The target is a protein from Pseudomonadota that contains a succinylglutamate desuccinylase/aspartoacylase catalytic domain, and the sequence used here may be only one domain of it. The site comprises a β-strand, the loops at either end and neighboring helices. The binder is a 72-residue miniprotein. All structures and binding effects described here are computational predictions, with no experimental measurement behind them.

Target sequence: MSQKPSRLSSPIDFDAPGKQCDYVRLPHSVHRSAYGWLPIPIVCIRNGDGPTVLLMSGTHGDEYEGQVTLTKLVNQLEADDINGRLIILPMANFPAAKAGLRTSPIDELNLNRVYPGDPDGLPTMQIAYYIETVLMEMADYGLDLHSGGRHCTTSPARLVQAAQIAMELRLENS

Starting binder: MSLKERLRRRPGVFARKTGNLEVFAYQTRKRFLNVVGFDEKDNYINEILYAKPTDEEIFDLAVQIAEVLMEN

Residues numbered above 100 belong to the target, and the rest to the binder. Initially, a binder strand pairs with the target through backbone hydrogen bonds from Tyr44 to Gly149, Ile48 to Asp144 and Tyr50 to Gly142. A binder helix rests Leu61, Ile65 and Val68 against the adjoining surface. Each step is compared with the parent sequence, the best design up to that point.

The first step puts asparagine in place of Lys52, phenylalanine in place of Leu61 and lysine in place of Leu69, for a large predicted loss. In the parent, Lys52 hydrogen-bonds to the backbone of Glu137, Leu61 lies against Tyr141 and Ala166, and the backbone of Leu69 bonds to Arg158. The variant cannot be placed reliably, so its contacts are unknown. Extra bulk at 61 or charge at 69 could be responsible.

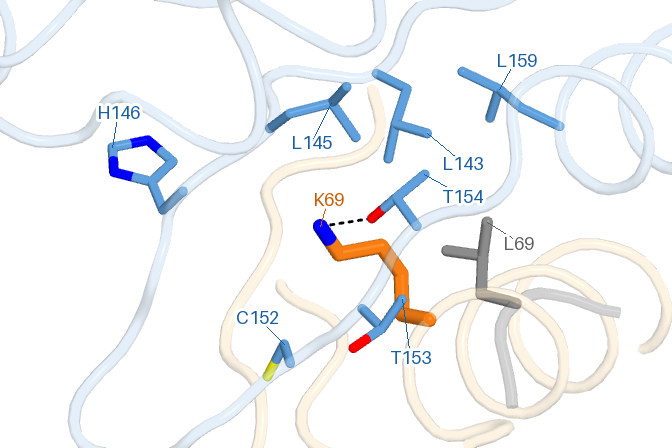
Lysine (orange) in place of Leu69 (gray), with target residues in blue, including Leu145, Thr154 and Leu159. In every panel, a dashed line is a polar contact in that particular model; only those that persist from model to model count as bonds in the text.

With tryptophan in place of Arg29, aspartate in place of Asn43 and glutamine in place of Leu69, the design is expected to be a weaker binder. Arg29 lies against Tyr115 in the parent, while Asn43 only grazes the loop from Arg150 to Cys152. Again the binding mode is uncertain. Both variants so far make position 69 polar, a possible common cause.

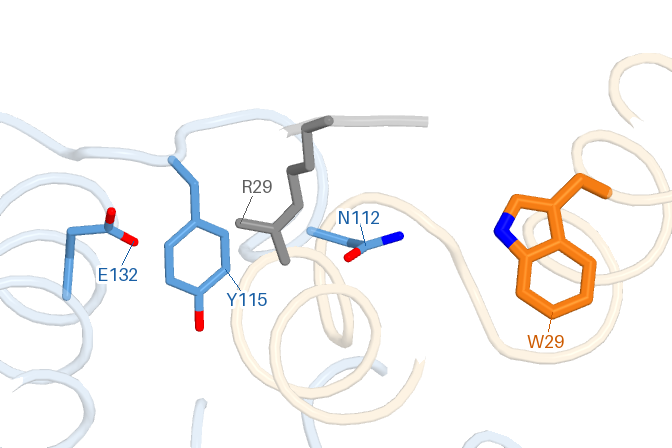
Tryptophan in place of Arg29, overlaid on the parent's pose, with target Asn112, Tyr115 and Glu132.

Glutamine in place of Arg29 and aspartate in place of Ala51 make predicted affinity much lower. No dependable complex emerges. The methyl group of Ala51 sits against the ring of Tyr141, and a carboxylate there, close to Asp140, would plausibly be costly to shield from water.

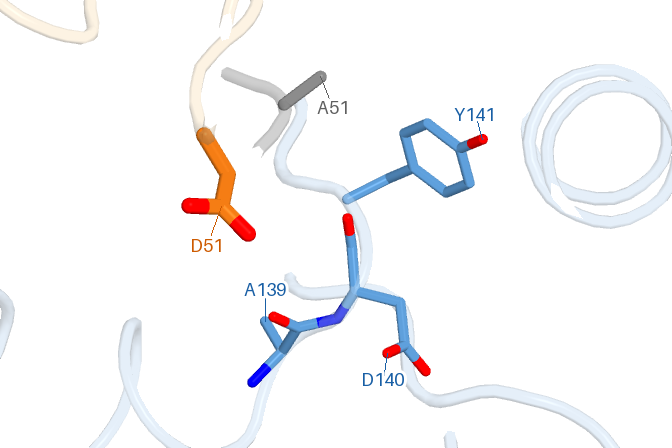
Aspartate in place of Ala51, with target Ala139, Asp140 and Tyr141.

The next step combines lysine in place of Arg29, serine in place of Phe32 and lysine in place of Tyr50. It is far inferior by the score, and its position on the target is unresolved. In the parent, both aromatic rings contact Met136, and Tyr50 also covers Tyr141 and Gly142 and hydrogen-bonds to the Met136 backbone. Removing both rings probably strips this patch of its nonpolar partners.

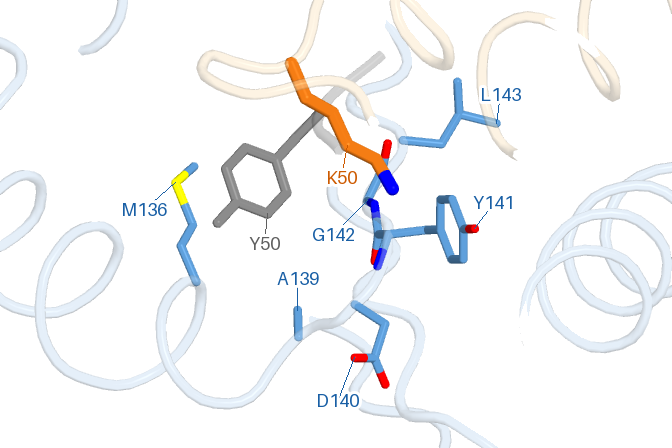
Lysine in place of Tyr50, overlaid on the parent's pose, with target Met136, Tyr141 and Gly142.

Phenylalanine in place of Glu47, together with arginine in place of Glu71, brings a large predicted gain. Glu47 hydrogen-bonded to the backbone of His146 but held its charge beside Leu145. The new ring contacts both Leu143 and Leu145, a likely better match for these hydrophobic side chains. Arg71 trades a salt bridge with Arg158 for a backbone hydrogen bond to it and a hydrogen bond to Gln161. Backbone bonds also appear from Asn46 to His146 and from Lys52 to Asp140. Both changes are carried forward in the new parent sequence.

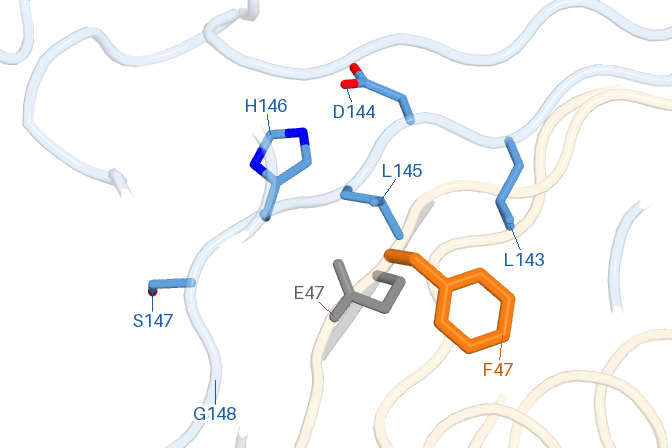
Phenylalanine in place of Glu47, with the target segment from Leu143 to Gly148.

Isoleucine in place of Phe14, glutamate in place of Asn46 and threonine in place of Ile48 leave predicted affinity about the same. Position 14 has no lasting target contact either way. Glu46 keeps the backbone bond to His146 but not the one to Ser147. Thr48 stays paired with Asp144 and exchanges nonpolar contact with His146 for a hydrogen bond, which an imidazole ring readily forms. The parent is retained.

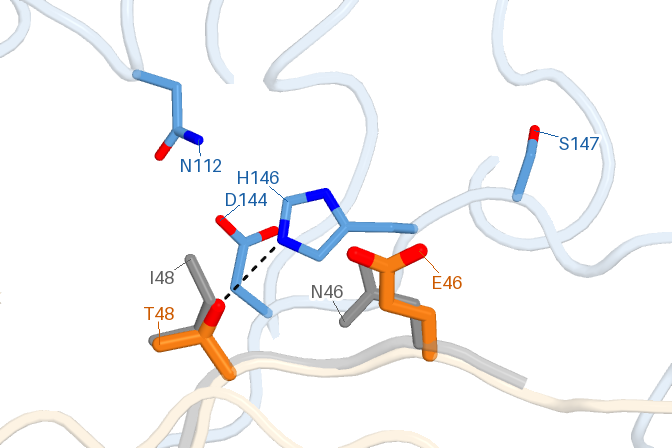
Threonine in place of Ile48 and glutamate in place of Asn46, with target Asp144, His146 and Ser147.

A variant with alanine in place of Phe47 and phenylalanine in place of Ile48 is expected to be a much weaker binder. Alanine scarcely reaches Leu143 and Leu145, while Phe48 keeps the backbone bond to Asp144 and contacts Asn112 instead of His146. Neighboring side chains on a strand point in opposite directions, so a ring at 48 is unlikely to fill the space vacated at 47.

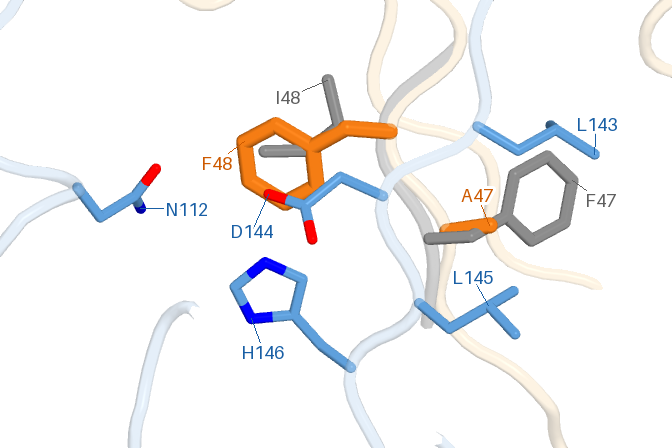
Phenylalanine in place of Ile48 and alanine in place of Phe47, with target Asn112, Leu143 and Leu145.

Arginine in place of Asn43, methionine in place of Leu61 and alanine in place of Arg71 are roughly neutral by the score. Arg43 keeps contact with Cys152 and shifts from His151 to Arg150. Methionine, also nonpolar, meets Tyr141 and Leu169 as leucine does. Ala71 retains the backbone bond to Arg158 but loses the bond to Gln161. The arginine at 71 thus seems dispensable, which hints that the earlier gain owes more to Phe47, though removing Glu71 may also have helped.

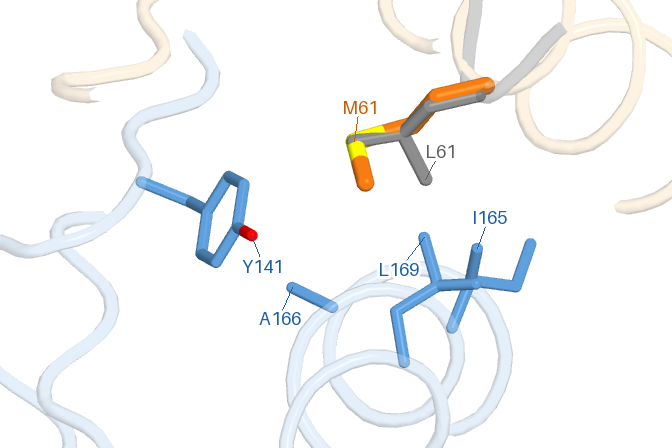
Methionine in place of Leu61, with target Tyr141, Ile165, Ala166 and Leu169.

Glutamine in place of Arg29 and serine in place of Asp55 give no clear predicted gain or loss. Gln29 only brushes Tyr115 and gives up a salt bridge to Glu132, which Arg31 takes over. Neither residue at 55 holds a target contact. Since Gln29 is tolerated here, aspartate at 51 becomes the likelier cause of the third step's loss, although the parents differ.

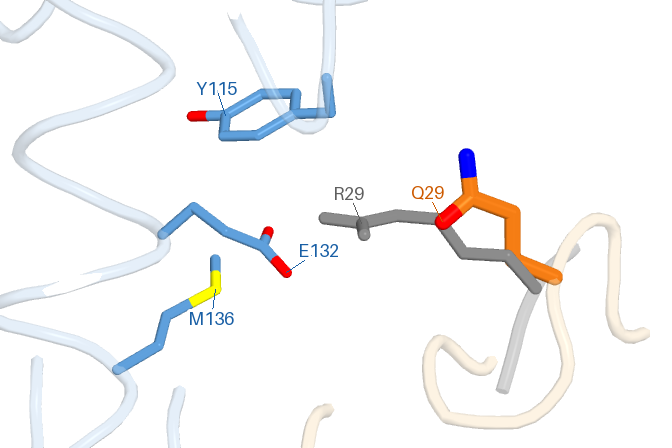
Glutamine in place of Arg29, with target Tyr115, Glu132 and Met136.

With glycine in place of Tyr50, tyrosine in place of Gln64 and glutamate in place of Val68, predicted affinity is far lower. Gly50 preserves the backbone bond to Gly142 but none of the side-chain contacts, including the hydrogen bond to Met136. Tyr64 gains contact with Ile165, while Glu68 loses Arg158 and sets a charge against Ala162 and Ile165. Either the missing ring or that charge could explain the result.

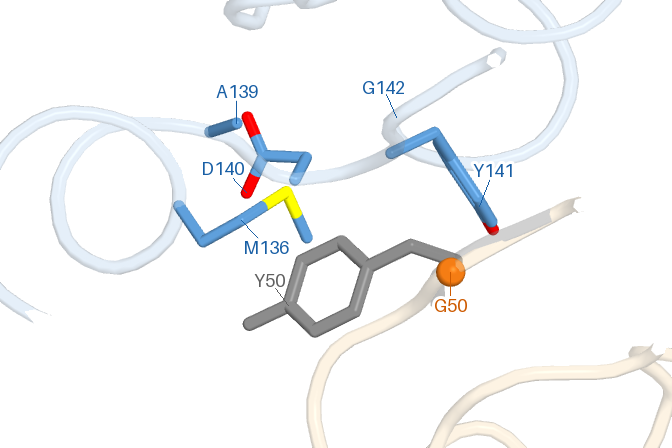
Glycine in place of Tyr50, with target Met136, Ala139, Tyr141 and Gly142.

The design with tyrosine in place of Arg31, alanine in place of Asn46 and proline in place of Asp55 is superior by the score. Position 31 has no persistent contact before or after. Ala46 keeps the backbone bond to His146 but sheds side-chain contact with it and the bond to Ser147. Pro55 meets Tyr141, which aspartate did not engage, and Glu57 and Leu61 gain contacts with Leu169 and Ile165, respectively. A few loop contacts disappear. Added nonpolar contact may account for the improvement, but no single change can be credited. All three pass into the parent sequence.

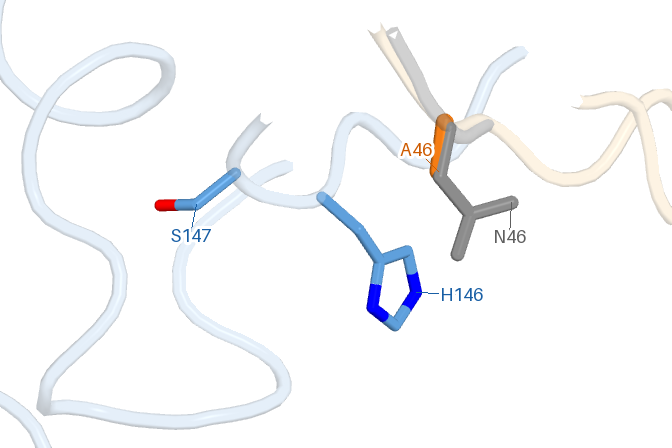
Alanine in place of Asn46, with target His146 and Ser147.

Glutamate in place of Tyr50 and arginine in place of Pro55 produce a large predicted loss. Glu50 still bonds to Gly142 but leaves Met136 and Tyr141, and Arg55 finds no stable partner. Tyr141 therefore loses two neighbors, and Glu57 lets go of Leu169 and Asn173. Strand pairing alone appears insufficient here.

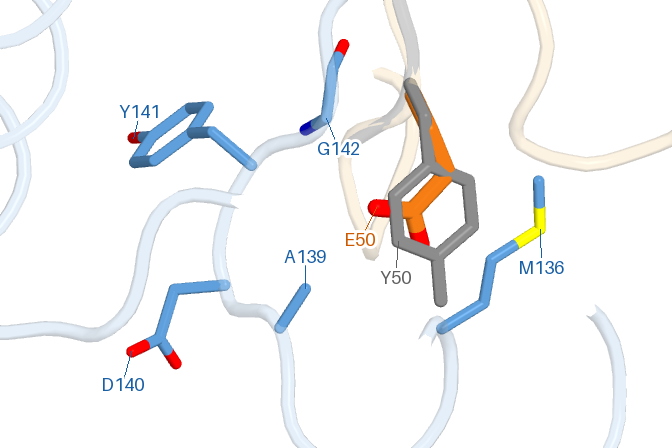
Glutamate in place of Tyr50, with target Met136, Tyr141 and Gly142.

Arginine in place of Tyr44, serine in place of Phe47 and phenylalanine in place of Leu69 yield a design far inferior by the score. Arg44 loses both the contact with Gly148 and Gly149 and the backbone bond to Gly149. Ser47 makes only glancing contacts. In this parent, Leu69 nestles against Thr154, Arg158 and Leu159; Phe69 leaves Arg158 and reaches Leu143 and Leu145. Its ring touches the leucines that Phe47 covered, but evidently does not make up for the other losses.

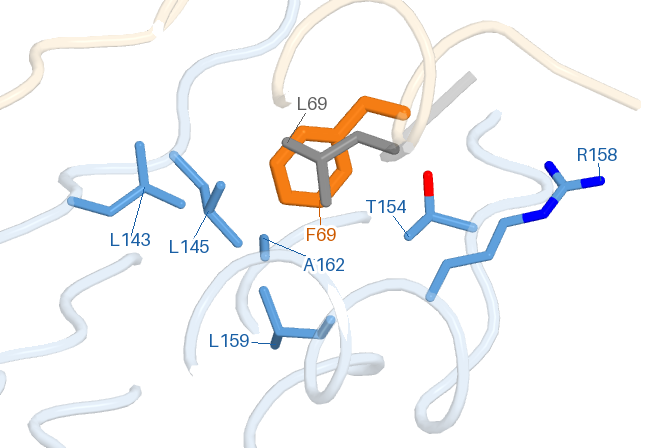
Phenylalanine in place of Leu69, with target Leu143, Leu145, Thr154 and Leu159.

A step with arginine in place of Tyr50, alanine in place of Pro55 and isoleucine in place of Val68 is expected to give a much weaker binder. Arg50 forms a salt bridge with Glu132 as Arg29 loses its own, and it keeps contact with Met136 and Gly142. However, it lacks tyrosine's hydrogen bond to Met136, and neither it nor Ala55 reaches Tyr141. Ile68 adds contacts with Ala162 and Ile165, apparently too little to compensate.

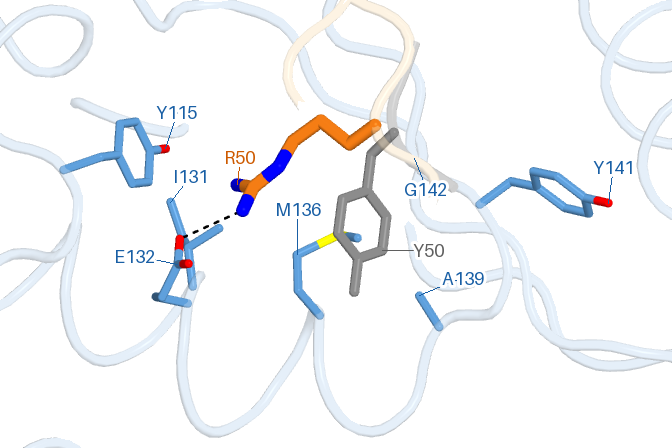
Arginine in place of Tyr50, with target Glu132, Met136, Tyr141 and Gly142.

Histidine in place of Ala46 and glycine in place of Pro53 leave the design about level with its parent by the score. His46 adds side-chain contact with His146 to the existing backbone bond, and Gly53 gives up a marginal contact with Arg170. The Pro55 contact with Tyr141 and the Tyr50 hydrogen bond to Met136 both lapse while other contacts form, so neither seems indispensable.

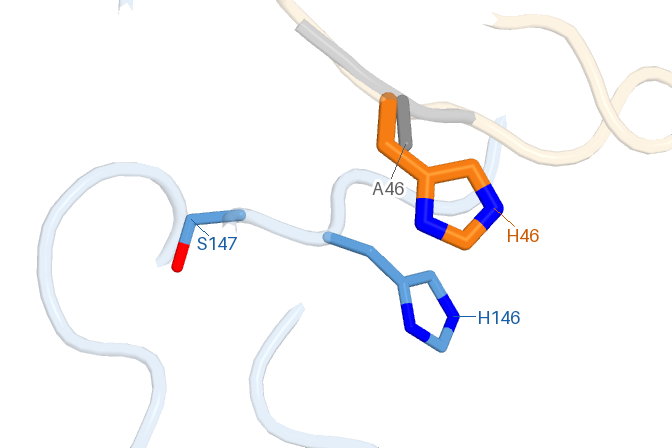
Histidine in place of Ala46, with target His146 and Ser147.

Predicted affinity is essentially unchanged with glycine in place of Asp42 and threonine in place of Ile48. Position 42 only skims Arg150 in either form. Thr48 again keeps the backbone bond to Asp144 and hydrogen-bonds to His146, suggesting that either β-branched residue suits this position.

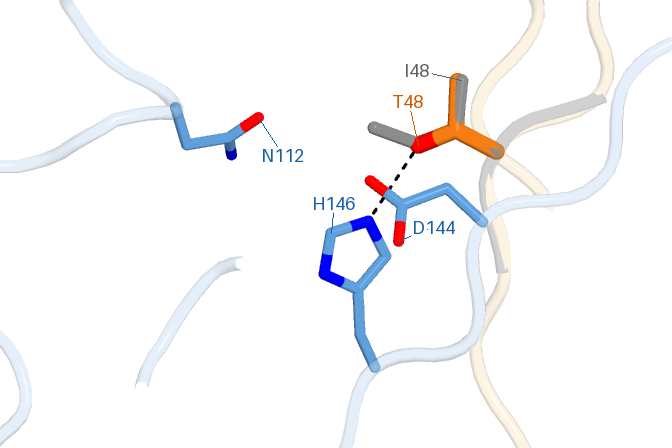
Threonine in place of Ile48, with target Asn112, Asp144 and His146.

Phenylalanine in place of Leu49 and glutamine in place of Leu69 result in a large predicted loss. Phe49 retains Leu143 and adds Tyr141, but Pro55 loses Tyr141 and Glu57 loses Leu169, perhaps through crowding. Gln69 hydrogen-bonds to Thr154 and the Arg158 backbone, yet lacks leucine's close packing against those residues and Leu159. Polar bonds may be a poor exchange for that fit.

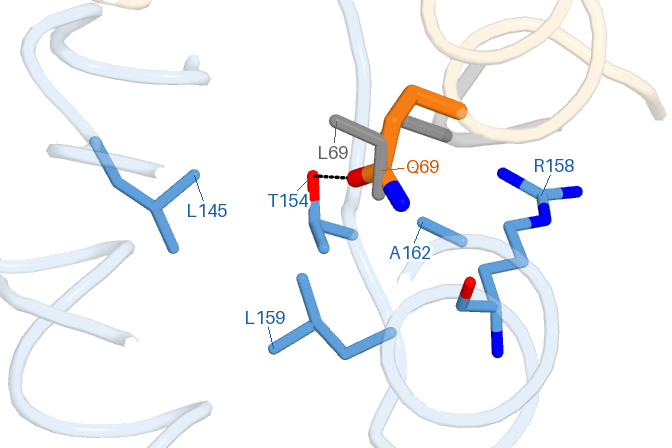
Glutamine in place of Leu69, with target Thr154, Arg158 and Leu159.

Leucine in place of Tyr50, proline in place of Leu69 and tyrosine in place of Arg71 make predicted affinity much lower. The model settles on no trustworthy arrangement. Leucine lacks the ring and hydroxyl that Tyr50 presents near Met136, and proline, with no amide hydrogen, could distort the helix end where positions 69 and 71 bond to Thr154 and Arg158. These effects cannot be separated.

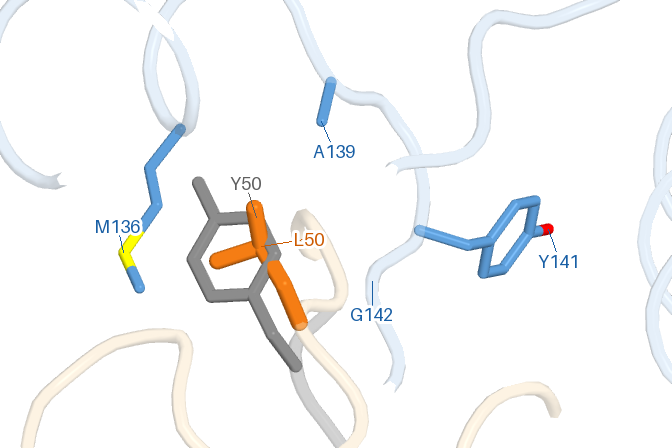
Leucine in place of Tyr50, with target Met136, Ala139, Tyr141 and Gly142.

The best design overall comes from the eleventh step and carries Tyr31, Ala46, Phe47, Pro55 and Arg71. Its interface is modelled with confidence, and it is expected to be a much stronger binder than the starting design.

Final binder: MSLKERLRRRPGVFARKTGNLEVFAYQTRKYFLNVVGFDEKDNYIAFILYAKPTPEEIFDLAVQIAEVLMRN

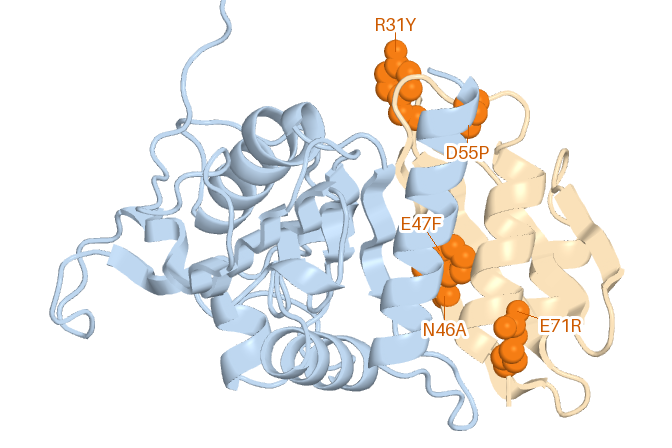
The final complex, with the target pale blue, the binder pale orange and side chains that differ from the start as orange spheres.

For this target, the predictions favor a strand paired through binder positions 44, 46, 48 and 50, with nonpolar side chains covering the surface beside it. The best-supported choices are phenylalanine at 47 against Leu143 and Leu145, tyrosine at 50 over Met136 and Tyr141, and leucine at 69 against Thr154 and Leu159. Phe32, Tyr44, Leu49, Ala51, Pro55, Ile65 and Val68 round out the interface, along with leucine or methionine at 61. Positions 29, 43, 46 and 71 appear more permissive, and 48 accepts isoleucine or threonine.

The predictions disfavor a small side chain at 47, loss of the ring at 50, and polar residues or proline at 69, and charge at 51 or 68 is suspect. Because every step combines changes, these preferences remain inferences. Taken together, they suggest that an extra salt bridge or hydrogen bond seldom repays the loss of well-fitted nonpolar contact at this site.